Target, a LysR substrate-binding domain-containing protein from Hyphomicrobiales: MDDFSTNYPTIDVRLDVSDRVIDLAQGEADVGIRCGLGSWKGVKSTFLMSEEIIAVCHNRLLPVDREVTAGWIVEQTLIHDGTPHPGGDFPTWAEWLGRSGANQVPSERGLKINSTAAVIQAAVAARGVALVRRALVAQELDSGRLVHLLPDVRWPVKWAYYIVAAPKALRRYEIAAFHDWLASRPKSG

Starting binder, a 118-residue nanobody (VHH): QVQLVETGGGLVQAGGSLRLSCATSGFTFLIIIWGWYRQAPGKERELVASIRVEGDTEYADSVKGRFTISRDNAKNTISLEMNSLKPDDTAVYYCNIRLVGSYGFSNWGQGTQVTVSS

The site spanned two stretches of the target. His58 to Val68 offered a hydrophobic patch at Leu62 and Val64, accessible backbone, and the acidic Asp65 and Glu67. Leu141 to Val153 ran from a helix through a short strand into a loop. Numbering is sequential along each chain and follows no antibody scheme.

In the starting binder, Ile33, Ser50 and Phe105 gathered around target Val64, while Tyr37, Arg52 and Arg98 hydrogen-bonded to the backbone of the first stretch. Binder Val100 and Tyr103 reached the second. All structures and binding outcomes here are computational predictions, and none was measured.

## Ile33Tyr

Ile33Tyr, in CDR1, gave a far lower predicted affinity than the starting design. Isoleucine had rested against target Leu62 and Val64, whereas the mutant could not be placed reliably on the target. The aromatic ring was probably too bulky for that spot.

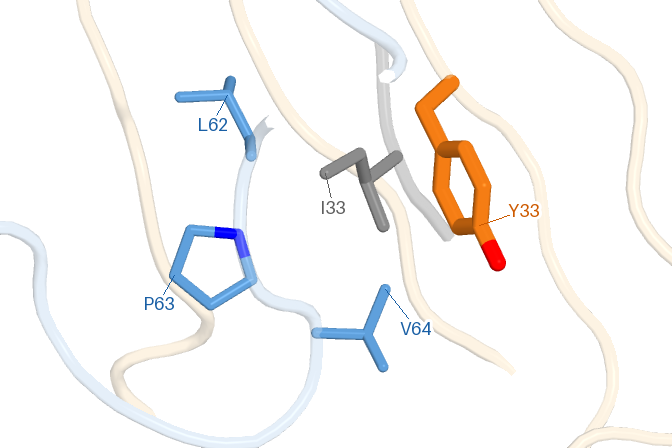
Ile33Tyr beside target Leu62, Pro63 and Val64, with the old side chain gray, the new one orange and target residues blue. Each close-up shows one of several predicted models, with close polar atoms joined by dashes; the description keeps to bonds found in a majority of the models.

## Ile33Leu

With Ile33Leu, predicted affinity was about unchanged, and the starting design was retained. Leucine kept the contact with target Val64 but not Leu62. Binder Ile32 gained a contact with target Asn59, while binder Arg98 lost its hydrogen bond to the target Arg66 backbone. An aliphatic side chain of the same size seemed tolerable.

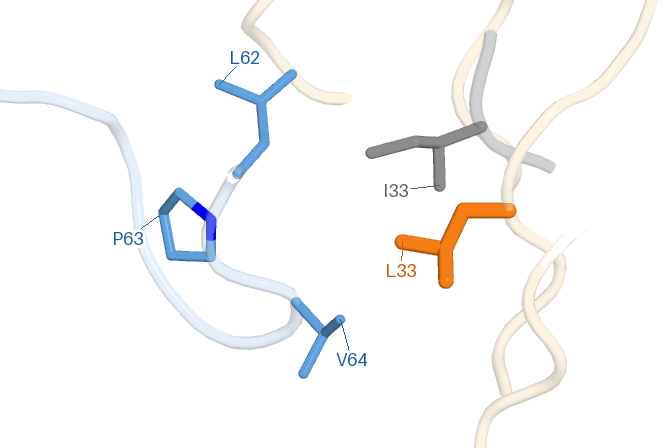
Ile33Leu with target Leu62, Pro63 and Val64.

## Arg52Gln

The CDR2 edit Arg52Gln was predicted to destabilize the complex severely. Arginine had lain against target Arg60 and hydrogen-bonded to the backbone of target Asn59 and Leu62. The mutant had no dependable binding orientation, plausibly because the shorter, neutral glutamine could not bridge those backbone groups.

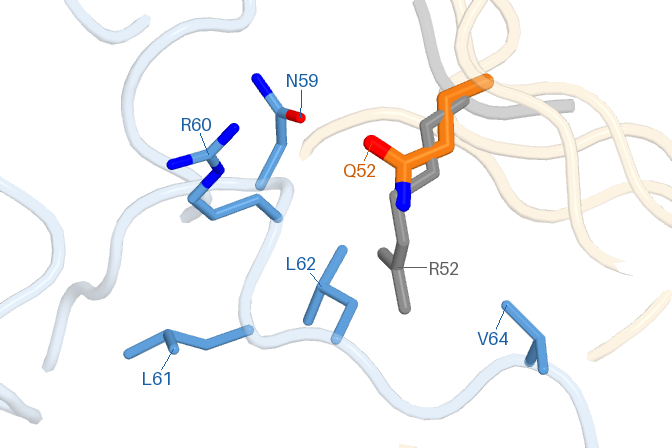
Arg52Gln laid onto the earlier design's pose, near target Asn59, Arg60 and Leu62.

## Ile33Arg

Ile33Arg lowered predicted affinity sharply. It put a long, charged side chain where isoleucine had met target Leu62 and Val64, and no trustworthy model of the complex emerged. Together with the tyrosine and leucine mutants, this suggested a preference for a medium-sized nonpolar residue.

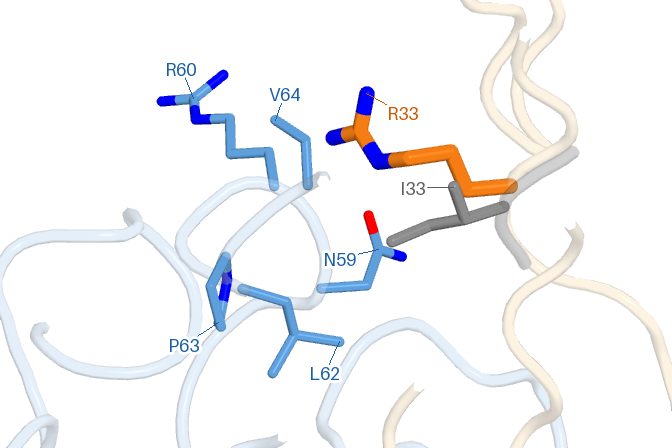
Ile33Arg among target Asn59, Arg60, Leu62, Pro63 and Val64.

## Phe105Leu

Phe105Leu, in CDR3, was predicted to stabilize the complex and was carried forward. Phenylalanine had leaned on target Val64, while leucine sat against the neighboring Asp65. Binder Val53 also gained a contact with target Asn59. The smaller side chain may have fitted this target loop more comfortably.

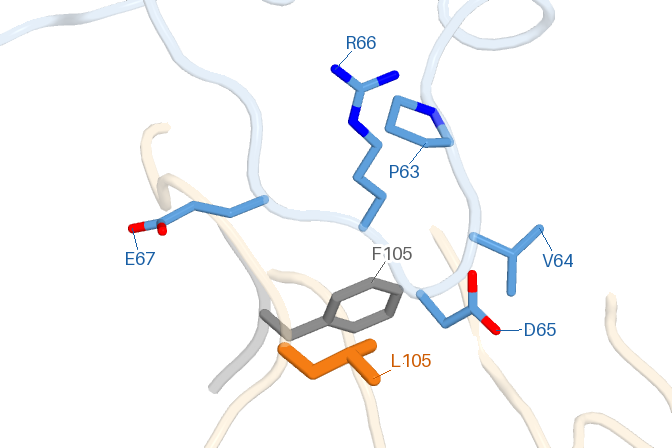
Phe105Leu along target residues Pro63 to Glu67.

## Arg52Lys

Adding Arg52Lys left predicted affinity far below that of the best design so far. The positive charge was preserved, yet the binder's placement became uncertain. Since glutamine had fared similarly, the likely requirement was arginine's guanidinium group, whose spread of hydrogen-bond donors could serve the backbone at both target Asn59 and Leu62.

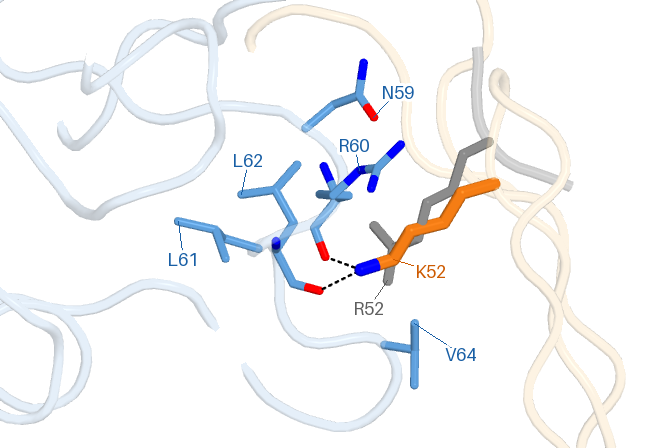
Arg52Lys near target Asn59, Arg60, Leu61, Leu62 and Val64.

## Gly101Ser

The CDR3 mutant Gly101Ser had lower predicted affinity and was dropped. Glycine had only grazed target His148 and Pro151, and serine grazed Pro151 alone. Binder Val53 also lost its contact with target Asn59. These small changes explained little, though the loop may have needed glycine's backbone freedom.

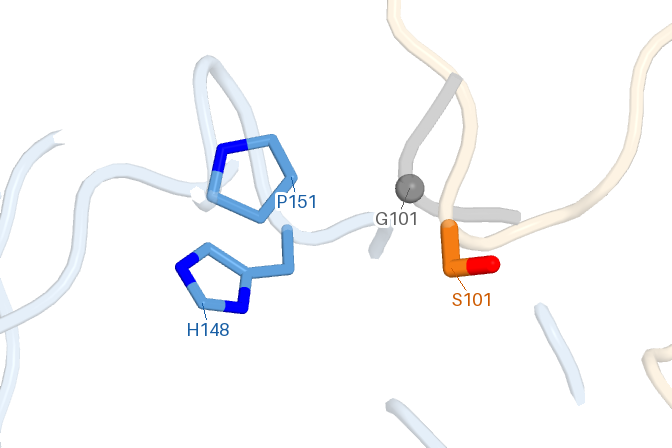
Gly101Ser with target His148 and Pro151.

## Tyr103Met

Tyr103Met, also in CDR3, left predicted affinity about level and was not adopted. Tyrosine had contacted target Glu67, Leu150, Pro151 and Asp152, with hydrogen bonds to Asp152. Methionine gave up those bonds and lay against target Val68, Leu149, Leu150 and Pro151. Binder Ile32 and Val53 lost their contacts with target Val147 and Asn59, respectively. The main-chain hydrogen bond to target Val68 survived, and with the nonpolar contacts it may have been enough to offset the losses.

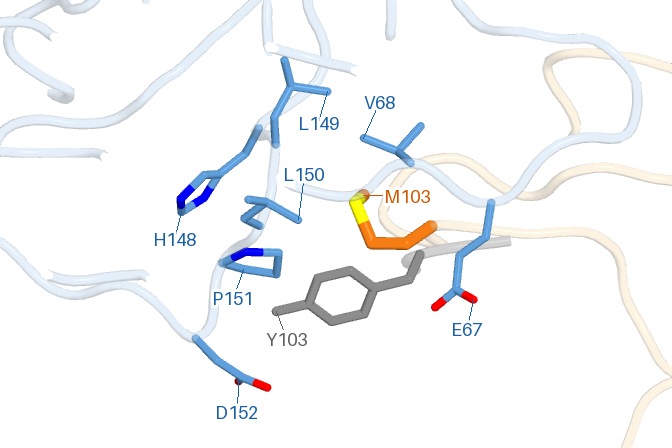
Tyr103Met with target Glu67, Val68 and His148 to Asp152.

## Gly104Arg

Predicted affinity was higher with Gly104Arg, making Gly104Arg + Phe105Leu the best design so far. This CDR3 glycine had made no consistent contact, and arginine just brushed target Glu67. The binder shifted, moving its Ile32 from target Val147 to Asn59 and bringing its Leu47 against target Asp65. Binder Arg52 gained a hydrogen bond to the target Arg60 backbone, but lost its packing against that residue and its bond to the Asn59 backbone. Attraction to the acidic target loop may have helped, although its effect could not be separated from the shift.

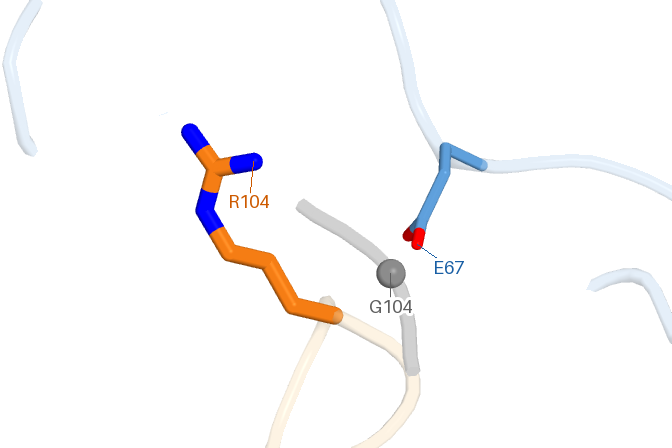
Gly104Arg beside target Glu67.

## Leu105Lys

Leu105Lys was predicted to destabilize the complex greatly. In the shifted pose, leucine had rested on target Glu67 and hydrogen-bonded to it through its own backbone. Lysine formed a salt bridge with Glu67 and a hydrogen bond to the target Asp65 backbone, while binder Arg52 lost contact with target Val64. The contacts did not account for so large a drop. Perhaps the new polar bonds failed to repay the cost of stripping water from lysine.

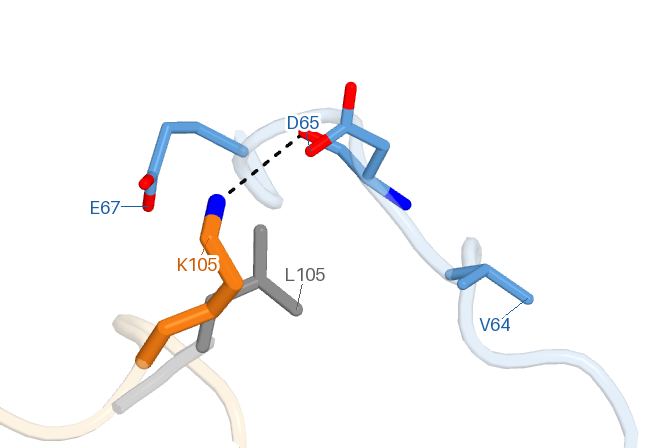
Leu105Lys with target Val64, Asp65 and Glu67.

## Ser102Ile

For Ser102Ile, predicted affinity was much lower. This CDR3 serine had made only glancing contact with target Leu62 and Val147, yet the mutant could not be positioned with confidence. A bulkier, beta-branched side chain may have distorted the loop or crowded the interface.

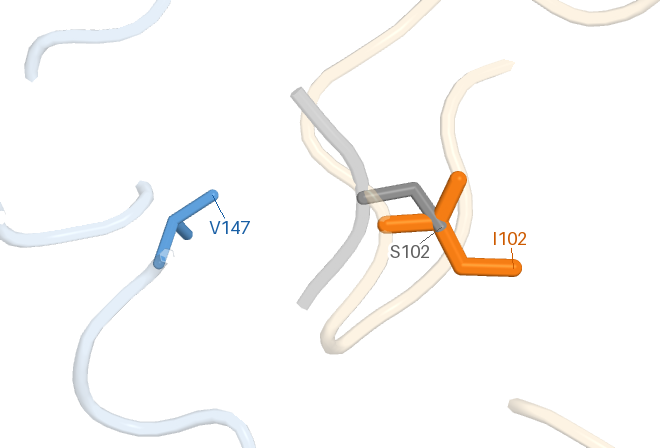
Ser102Ile laid onto the earlier design's pose, beside target Val147.

## Gly101Val

Gly101Val brought a steep fall in predicted affinity. In the best design so far, the glycine backbone hydrogen-bonded to target Asn59. Valine lost that bond and only skimmed target Pro151. Binder Arg52 also lost contact with target Val64, and binder Leu105 lost its backbone bond to target Glu67, suggesting that the disturbance spread beyond the edit.

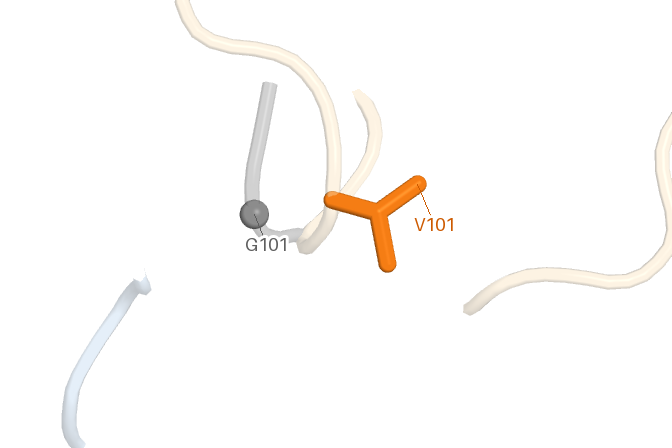
Gly101Val with the old binder laid onto the new pose and no target residue close enough to draw.

## Arg98Met

Arg98Met, near the start of CDR3, was predicted to destabilize the complex. Arginine had lain against target Leu62 and hydrogen-bonded to the backbone of target Pro63 and Arg66. Methionine, whose side chain has no donors, scarcely reached Leu62 and Pro63. The binder shifted: among other changes, its Ile32 and Ile33 gained contacts with target Gly144 and Leu62, while its Leu47 and Ser50 left target Asp65 and Val64. The gains apparently did not replace arginine's hold on the loop.

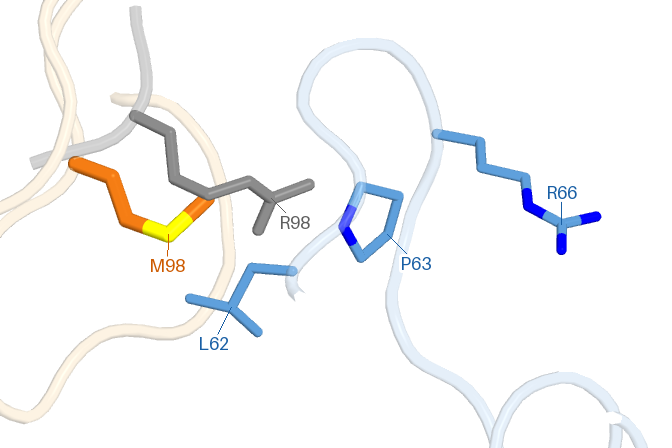
Arg98Met with target Leu62, Pro63 and Arg66.

## Gly101Phe

With Gly101Phe, predicted affinity was far lower. Glycine had bonded to target Asn59 through its backbone, but the mutant's pose was too uncertain to assign contacts. The ring may have had no room, or the loop may have been unable to keep its shape.

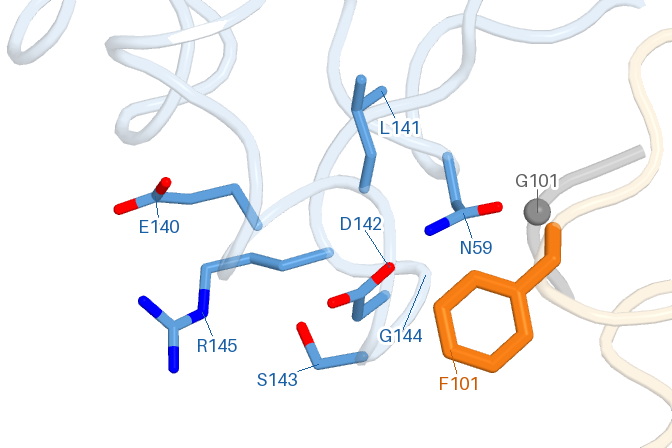
Gly101Phe laid onto the earlier design's pose, near target Asn59 and Glu140 to Arg145.

## Gly101Thr

Gly101Thr was predicted to destabilize the complex strongly. Threonine lost the bond to target Asn59 and found no lasting contact. Binder Leu47 and Arg52 parted from target Asp65 and Val64, and binder Leu105 lost its backbone bond to target Glu67. Small, large, polar and nonpolar replacements had all done worse, which pointed to a need for glycine itself.

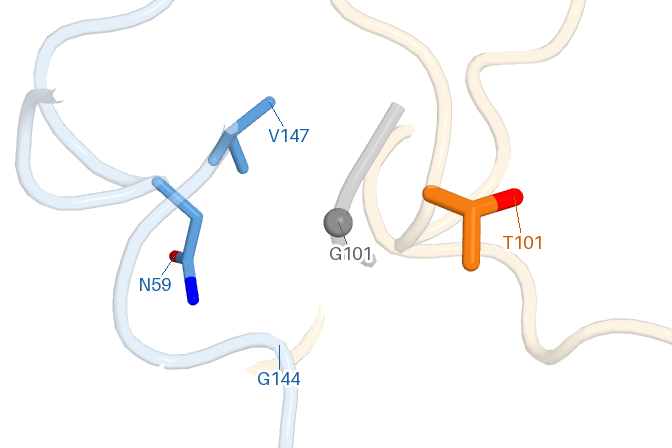
Gly101Thr with target Asn59, Gly144 and Val147.

## Val100Asn

The CDR3 edit Val100Asn raised predicted affinity and was kept alongside Gly104Arg + Phe105Leu. Valine had simply rested on target Gly144. Asparagine hydrogen-bonded to the backbone of target Leu141, Leu146 and His148 and lay against Val147. Its amide can both donate and accept hydrogen bonds, which probably suited the backbone where helix gave way to strand.

The pose shifted, bringing binder Leu30 onto target Ser143 and binder Ile32 onto target Leu62 and Gly144. In exchange, binder Tyr37 and Arg52 lost their bonds to the backbone of target Val64 and Arg60, and binder Leu47 left target Asp65.

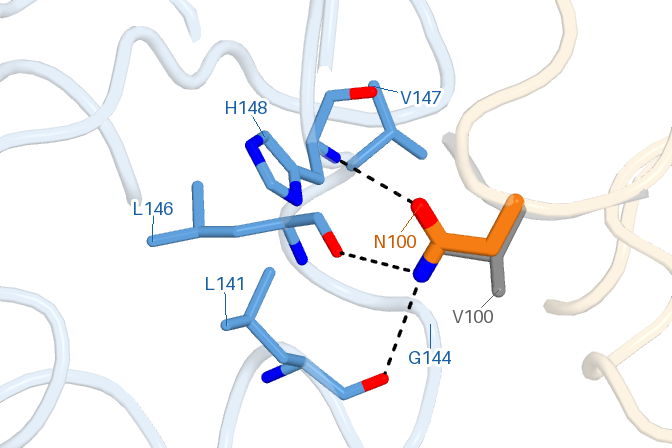
Val100Asn with the old binder laid onto the new pose, among target Leu141, Gly144, Leu146, Val147 and His148.

## Ser50Trp

Ser50Trp, in CDR2, gave a far lower predicted affinity. Both side chains contacted target Val64. With tryptophan, however, binder Leu30 lost target Ser143 and binder Ile32 lost target Leu62 and Gly144, although binder Tyr103 gained target Val68 and Leu149. The large ring may have levered CDR1 away from the surface.

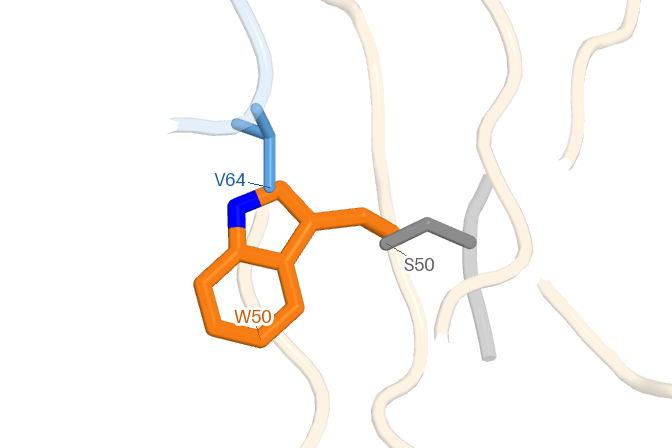
Ser50Trp beside target Val64.

## The resulting design

The best design overall was Val100Asn + Gly104Arg + Phe105Leu: QVQLVETGGGLVQAGGSLRLSCATSGFTFLIIIWGWYRQAPGKERELVASIRVEGDTEYADSVKGRFTISRDNAKNTISLEMNSLKPDDTAVYYCNIRLNGSYRLSNWGQGTQVTVSS

Its predicted affinity was far higher than that of the starting design, and its interface was modelled with confidence. All three edits lay in CDR3.

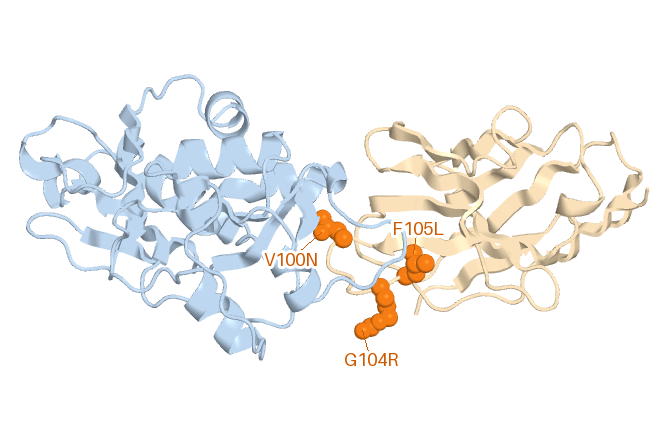
The whole final complex, with the target pale blue, the binder pale orange and the side chains that differ from the start as orange spheres.

## What the target wants

The predictions favored side chains that hydrogen-bond to the target's backbone. In the final design, binder Arg52 did so at target Asn59 and Leu62, binder Arg98 at target Pro63, Val64 and Arg66, and binder Asn100 at target Leu141, Leu146 and His148.

Around target Leu62 and Val64, they favored modest size: isoleucine or leucine at binder position 33, and serine over tryptophan at 50. Facing the acidic loop, they preferred binder Arg104, which ended in a salt bridge with target Glu67, and binder Leu105 against target Asp65. Binder position 103 accepted tyrosine or methionine against target Leu150 and Pro151, with its backbone bonded to target Val68.

On the binder, the predictions argued against replacing Arg52, Arg98 or Gly101, against an aromatic or charged residue at 33, and against bulk at 50 or 102. Positive charge alone was not enough, since lysine at either 52 or 105 sharply lowered predicted affinity.